# Fitting a minibinder to a mixed hydrophobic and charged site

An exposed phenylalanine and nearby valines sit among acidic and basic side chains at this site, so a binder must cover a greasy patch while accommodating charges that prefer water. The target is anaerobic ribonucleoside-triphosphate reductase activating protein, and the binder has 70 residues. Every structure and effect described here comes from computer prediction rather than measurement.

Target sequence: MLKYVNSDIVFQEFPNEVTLAINLSNCPCRCPGCHSTFLWTDVGTPLTPDAIEKMLKEDGERITCIGFMGGDSEPEAINQLAIYIKTHHKNIKVGWYTGRTTLATDIQLPHFDYIKVGPYIRHLGGLDSRRTNQRMYKIVENNQMEDITSLFWKK

Starting binder: MLTPEEKAILEEVEKSIDEVSYDSVGKVVYKYIKKNSSEEEFSVRYVKNLMDVIMEVLDKRGIEYEKIER

In silico complex, binder last:
Amino acid sequence: MLKYVNSDIVFQEFPNEVTLAINLSNCPCRCPGCHSTFLWTDVGTPLTPDAIEKMLKEDGERITCIGFMGGDSEPEAINQLAIYIKTHHKNIKVGWYTGRTTLATDIQLPHFDYIKVGPYIRHLGGLDSRRTNQRMYKIVENNQMEDITSLFWKK
Amino acid sequence: MLTPEEKAILEEVEKSIDEVSYDSVGKVVYKYIKKNSSEEEFSVRYVKNLMDVIMEVLDKRGIEYEKIER
């Protein structure tokens, strides 16, 4: 069962979006140097369509994107929530921050606008680091992925 | 030259944020725009342009930003 610990409005995790980031628990990746190690355990509240609607009502008036931050333990549940959002909130984009190094066949790309792959490795940094092991992909027509990682790097 | 809007936002950032970051500045800008603008006036570009101005001022003051640690 997918569970979330909290949510927040974020401004840099997805380019040119105002995002409701949903921080998921029970992360199987156990990234070295992760400062949120409590997310490795089975804690939090069930992430359901009703929970998403409550978050949207409270803080989501002007957001443009919902981001699933984690959830690698239950990728099919993430797929189903992405389908829900695309069906009921057609103007809201969907992003996913996965700790996997590649996209497995269990990710249904047509339901996402953005997917970040790669675990967080502290000495390499996140997407804002030119040394990062991570990649941000924008999902475009015909389920093709455009690497947009360079949008995170200052010129 | 900062506009009156930019000055008001900068003052709120300086008053209310102990640890400056993209997200903490963004939340101040987001709340300000929600309170002071109609839905038709809101856009991601509007939010980001204000954030860029505030972050540039903070950068010139040597203030470090939060990294993307995800």

Each round makes replacements in the best design so far. Residues belong to the binder unless marked as the target's.

## Round 1

Q: Loop residue E39 rests against target R62. Could E39G give the binder a tighter hold?

A: No, the predicted hold is looser. Glycine makes no lasting contact, and D23, K27 and V44 lose some packing. A more flexible loop may unsettle the neighbouring helices.

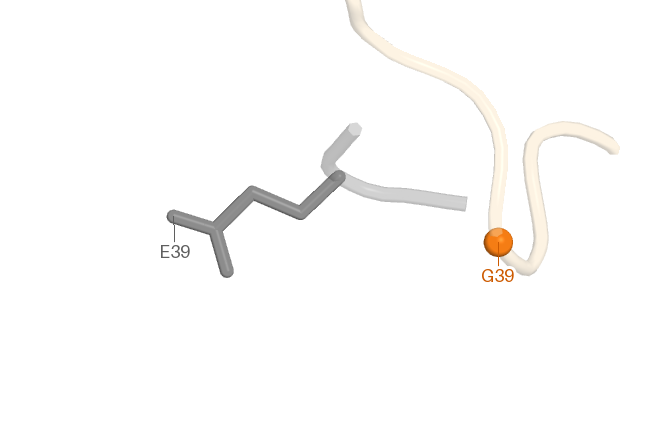
E39G, with no target residue near enough to draw; close-ups show old side chains in gray, new ones in orange and target residues in blue. In every panel, a dashed line is a polar contact in that particular model; the text follows the consensus of the predictions, so the two can differ.

## Round 2

Q: In the loops, F42 lies against target R62, K67 grazes target Q12 and D128, and I68 contacts target Q12, D128 and F152. How does F42D/K67Y/I68D stack up against the best design so far?

A: Behind it in predicted binding. D42 loses hold of the target, while Y67 and D68 only brush it. Trading two hydrophobic side chains for short acids probably costs packing, though no replacement is isolated.

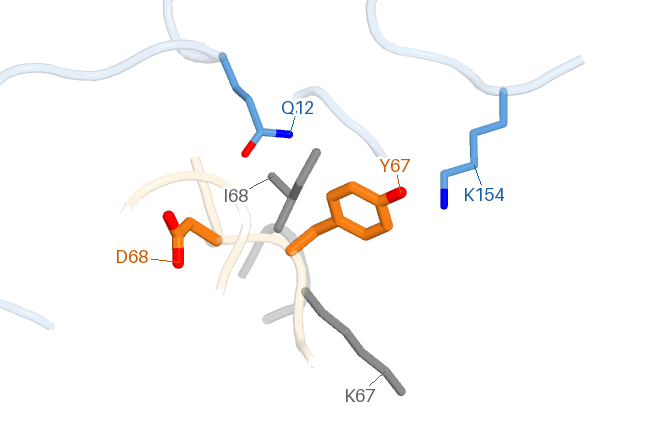
I68D and K67Y beside target Q12 and K154.

## Round 3

Q: D23 in helix 2 touches target V10 and hydrogen-bonds to the backbone of target F11. M51 in helix 3 also meets target F11, and E69 in the tail meets target Y120. Is D23E/M51V/E69K an upgrade or a downgrade for binding?

A: A large predicted downgrade. The binder cannot be placed reliably, so contacts cannot explain the loss.

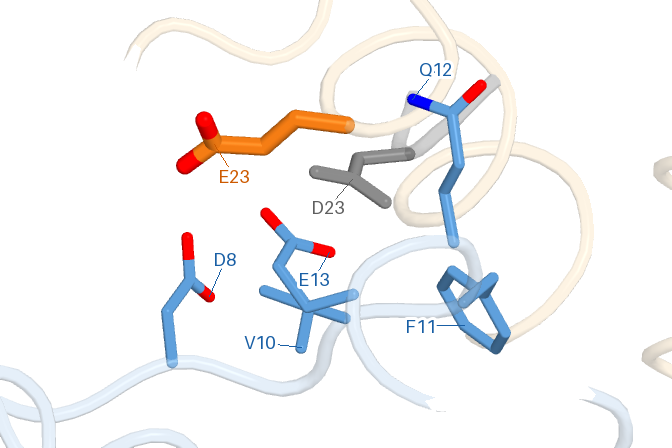
D23E with target D8, V10, F11, Q12 and E13.

## Round 4

Q: In helix 2, Y22 touches target Q12 and D23 bonds to the target backbone. Terminal R70 forms a salt bridge with target E13 and a hydrogen bond with target N23. Does Y22F/D23E/R70E weaken or strengthen the association?

A: It greatly weakens the modelled association, leaving the binding position uncertain. Repulsion between E70 and target E13 is plausible, but D23E, shared with round 3, may also contribute.

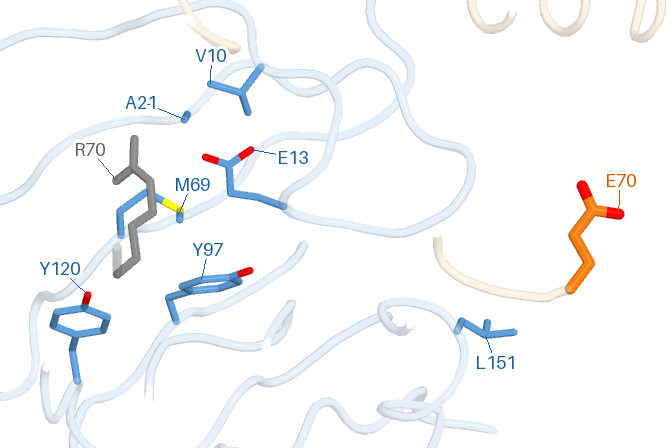
R70E overlaid on the earlier pose, near target E13, M69 and Y97.

## Round 5

Q: Y22, D23 and E69 contact target Q12, F11 and Y120, respectively. Could Y22Q/D23Y/E69F tighten the hold?

A: No, the computed hold is far looser, and no dependable arrangement emerges. Tyrosine may fit poorly where D23 meets the target backbone, but the three effects cannot be separated.

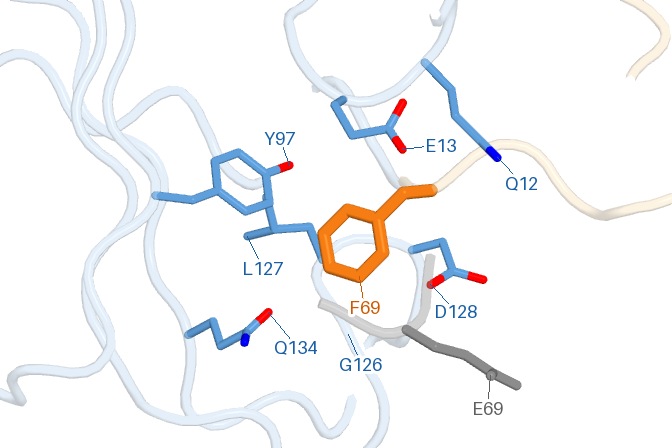
E69F overlaid on the earlier pose, near target G126, L127 and D128.

## Round 6

Q: The ring of F42 lies against target R62. How does F42E alone compare with the best design so far?

A: It falls behind in predicted binding. E42 keeps the contact and adds a salt bridge to target R62, while K34 pairs with target D59. An aromatic face seems to suit this arginine better, perhaps because a charge pair must pay for shedding water.

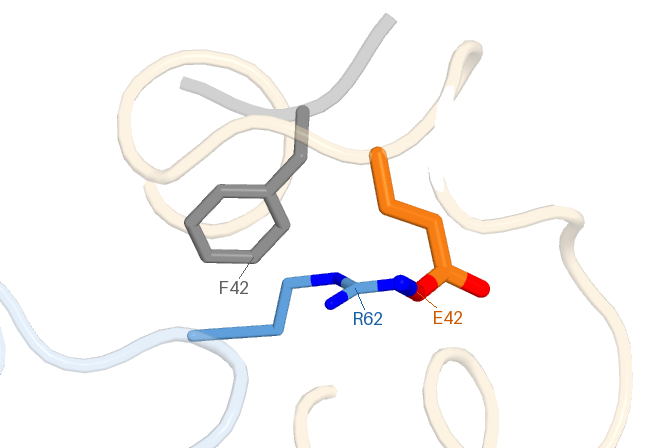
F42E beside target R62.

## Round 7

Q: Loop residue S38 grazes target R62, E39 rests on it, and R70 pairs with target E13. For binding, is S38Q/E39Y/R70W an upgrade or a downgrade?

A: A predicted downgrade. Neither Q38 nor Y39 holds a contact. W70 still lies against target M69 and Y97 but loses the links to target E13 and N23, suggesting that bulk cannot replace arginine's polar tip.

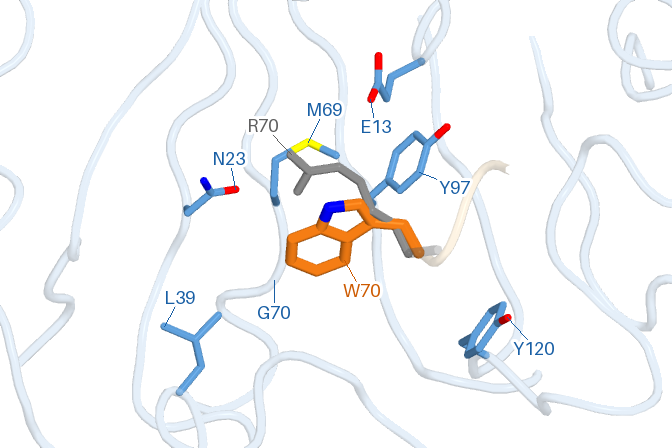
R70W among target E13, N23, M69 and Y97.

## Round 8

Q: K67 in the tail only brushes target Q12 and D128. Does K67A weaken or strengthen the association?

A: Neither, as modelled. Alanine still grazes target D128, so the long lysine apparently adds little here. The starting binder remains the best design so far.

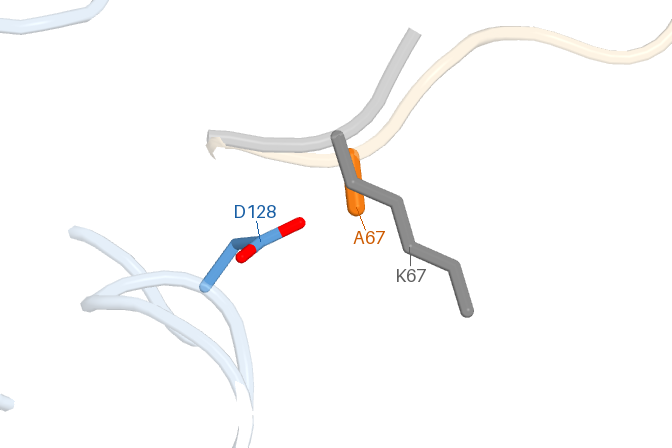
K67A beside target D128.

## Round 9

Q: Y22 and D23 engage target V10 through Q12, and S38 skims target R62. Could Y22S/D23L/S38I give a tighter hold?

A: No, a looser one is predicted. None of the new side chains keeps a contact, and the binder shifts, taking K27 and Y30 off target F11. Losing the D23 hydrogen bond may let helix 2 slide.

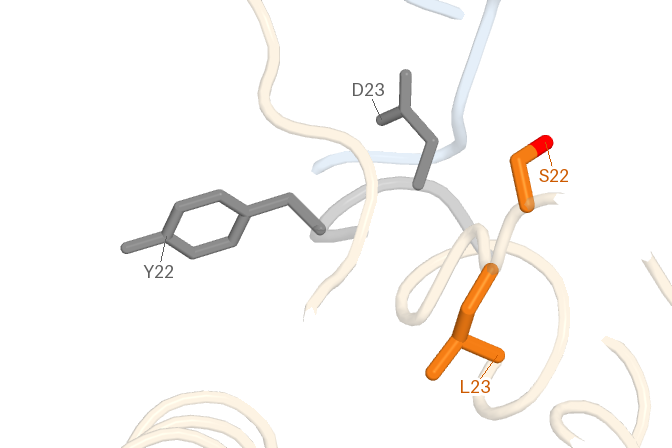
D23L and Y22S, with no target residue near enough to draw.

## Round 10

Q: Y22 meets target Q12, G26 in the same helix grazes target F11, and K67 brushes target Q12 and D128. How does Y22W/G26A/K67F stack up against the best design so far?

A: Behind it in computed binding. All three side chains grow, so crowding is possible, but the binder's placement is too uncertain to show a cause.

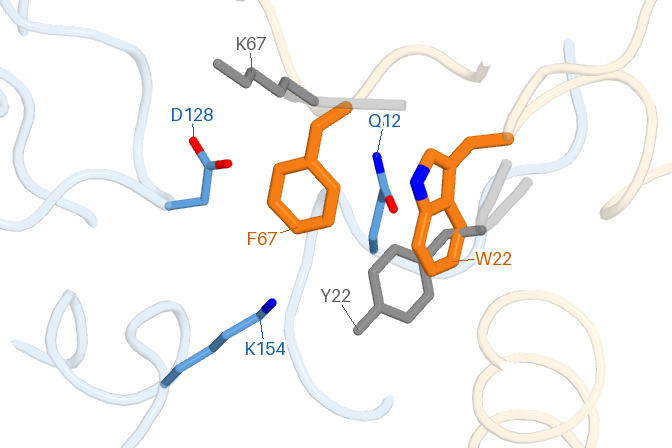
Y22W and K67F with target Q12, D128 and K154.

## Round 11

Q: E66 in the tail makes only glancing contact with target Q12. Is E66V an upgrade or a downgrade for binding?

A: A predicted upgrade, and it is carried forward. V66 has no stable target partner. K48 gains packing against target F11, while I68 loses its contacts with target Q12 and D128. These changes do not clearly explain the gain, though removing a negative charge near an acidic surface may help.

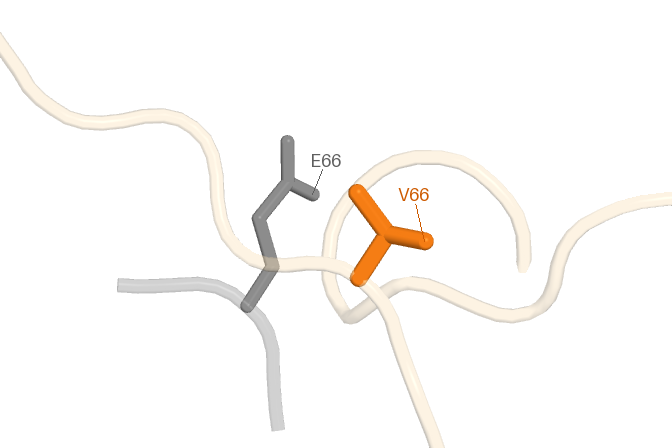
E66V, with no target residue near enough to draw.

## Round 12

Q: V47 in helix 3 sits against target F11. Does V47I weaken or strengthen the association?

A: It weakens the predicted association. Isoleucine touches the same ring, so the contacts offer no explanation. The space may simply be too snug for an extra carbon.

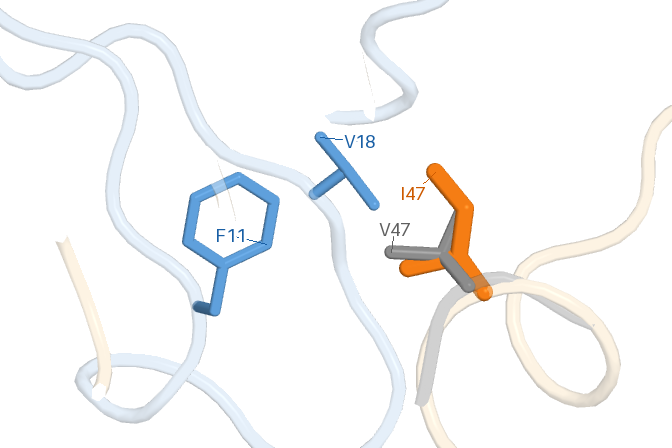
V47I beside target F11 and V18.

## Round 13

Q: E5 in helix 1 and R45 in helix 3 have no lasting target contacts. K48 lies against target F11 and hydrogen-bonds to its backbone. Could E5L/R45E/K48F tighten the hold?

A: No, the modelled hold loosens. F48 reaches target F11, N16 and E17, but the hydrogen bond is gone and V44 leaves target N16. The variant also loses positive charge near target E17, which may be unfavorable.

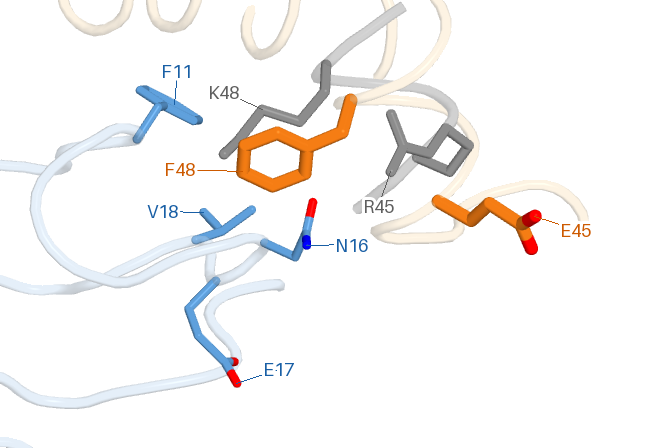
K48F and R45E with target F11, N16, E17 and V18.

## Round 14

Q: D23 bonds to the backbone of target F11 and sits near target E13. I68 now lacks a steady partner, and E69 touches target Y120 close to target D128. How does D23S/I68T/E69R compare with the best design so far?

A: Far behind in predicted binding. S23 touches target D8 instead, T68 stays unengaged and R69 keeps target Y120. Any relief from separating like charges seems outweighed, possibly by the loss of the D23 hydrogen bond.

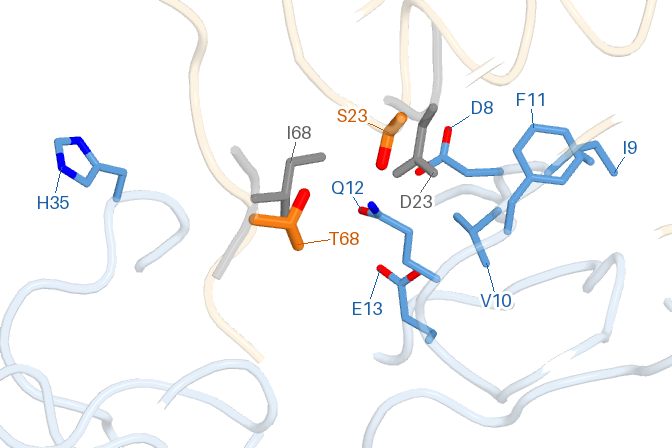
D23S and I68T with target D8 through E13.

## Round 15

Q: E5 has no steady target partner, V44 early in helix 3 touches target N16, E17, V18 and T64, and K48 engages target F11. Is E5L/V44P/K48F an upgrade or a downgrade for binding?

A: A large predicted upgrade, and all three are carried forward. L5 stays unengaged, P44 touches only target T64, and F48 spreads over target F11, N16, E17 and V18. Proline often suits a helix's first turn and may make room for the ring. Round 13 shares E5L and K48F, so the difference lies in adding V44P, keeping R45, or both.

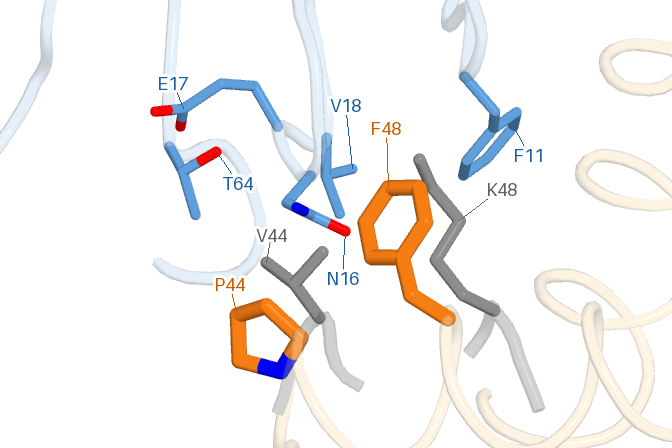
K48F and V44P with target F11, N16, E17, V18 and T64.

## Round 16

Q: Y30 in helix 2 spans target I9, F11, V18, D59 and R62. F42 meets target V18 and R62, and R70 pairs with target E13. Does Y30V/F42H/R70F weaken or strengthen the association?

A: It greatly weakens the computed association. V30 retains only target F11 and R62, and H42 only target R62. F70 finds new packing but loses the salt bridge and hydrogen bonds. Thinner coverage and lost polar links probably both contribute.

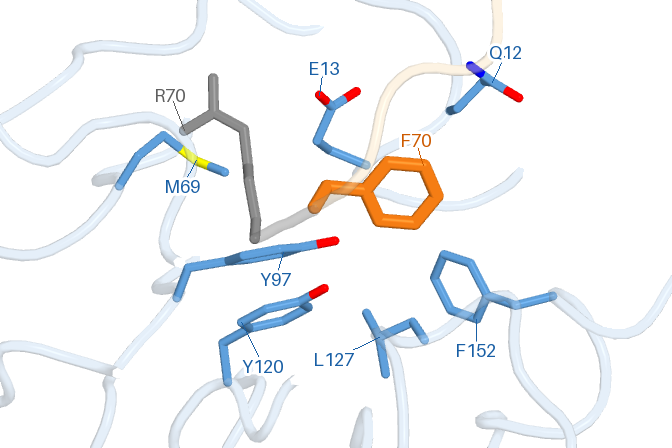
R70F among target Q12, E13, Y97, L127 and F152.

## What this target wants

The best design overall carries E5L, V44P, K48F and E66V. It is predicted to bind far better than the start, with a confidently modelled interface.

Final binder: MLTPLEKAILEEVEKSIDEVSYDSVGKVVYKYIKKNSSEEEFSPRYVFNLMDVIMEVLDKRGIEYVKIER

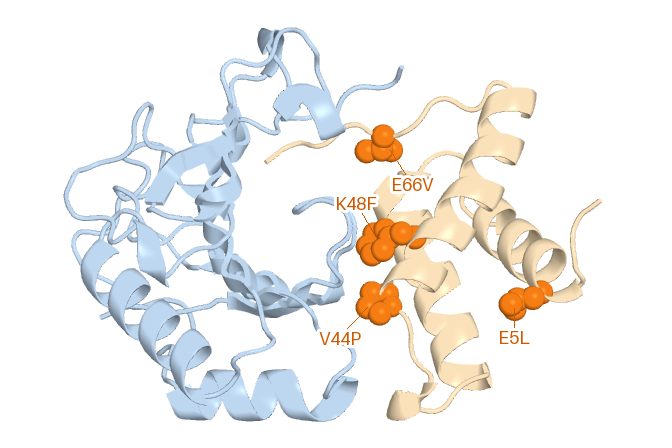
The final complex, with the target pale blue, the binder pale orange and changed side chains as orange spheres.

The predictions favor surrounding target F11 with Y30, V47, F48 and M51, with valine preferred to isoleucine at 47. Phenylalanine at 48 is favored in the company of P44 and R45. Beside target R62, they favor glutamate at 39 and phenylalanine at 42, and in the tail, valine over glutamate at 66.

Polar contacts frame this core: D23 meets the backbone of target F11, while K27, K34 and R70 pair with target D8, D59 and E13, respectively. Every variant replacing D23 or R70 fares worse, although neither is changed alone. The predictions therefore favor keeping that short acid and that arginine, and avoiding glycine at 39 or an acid at 42, even when the acid gains a salt bridge.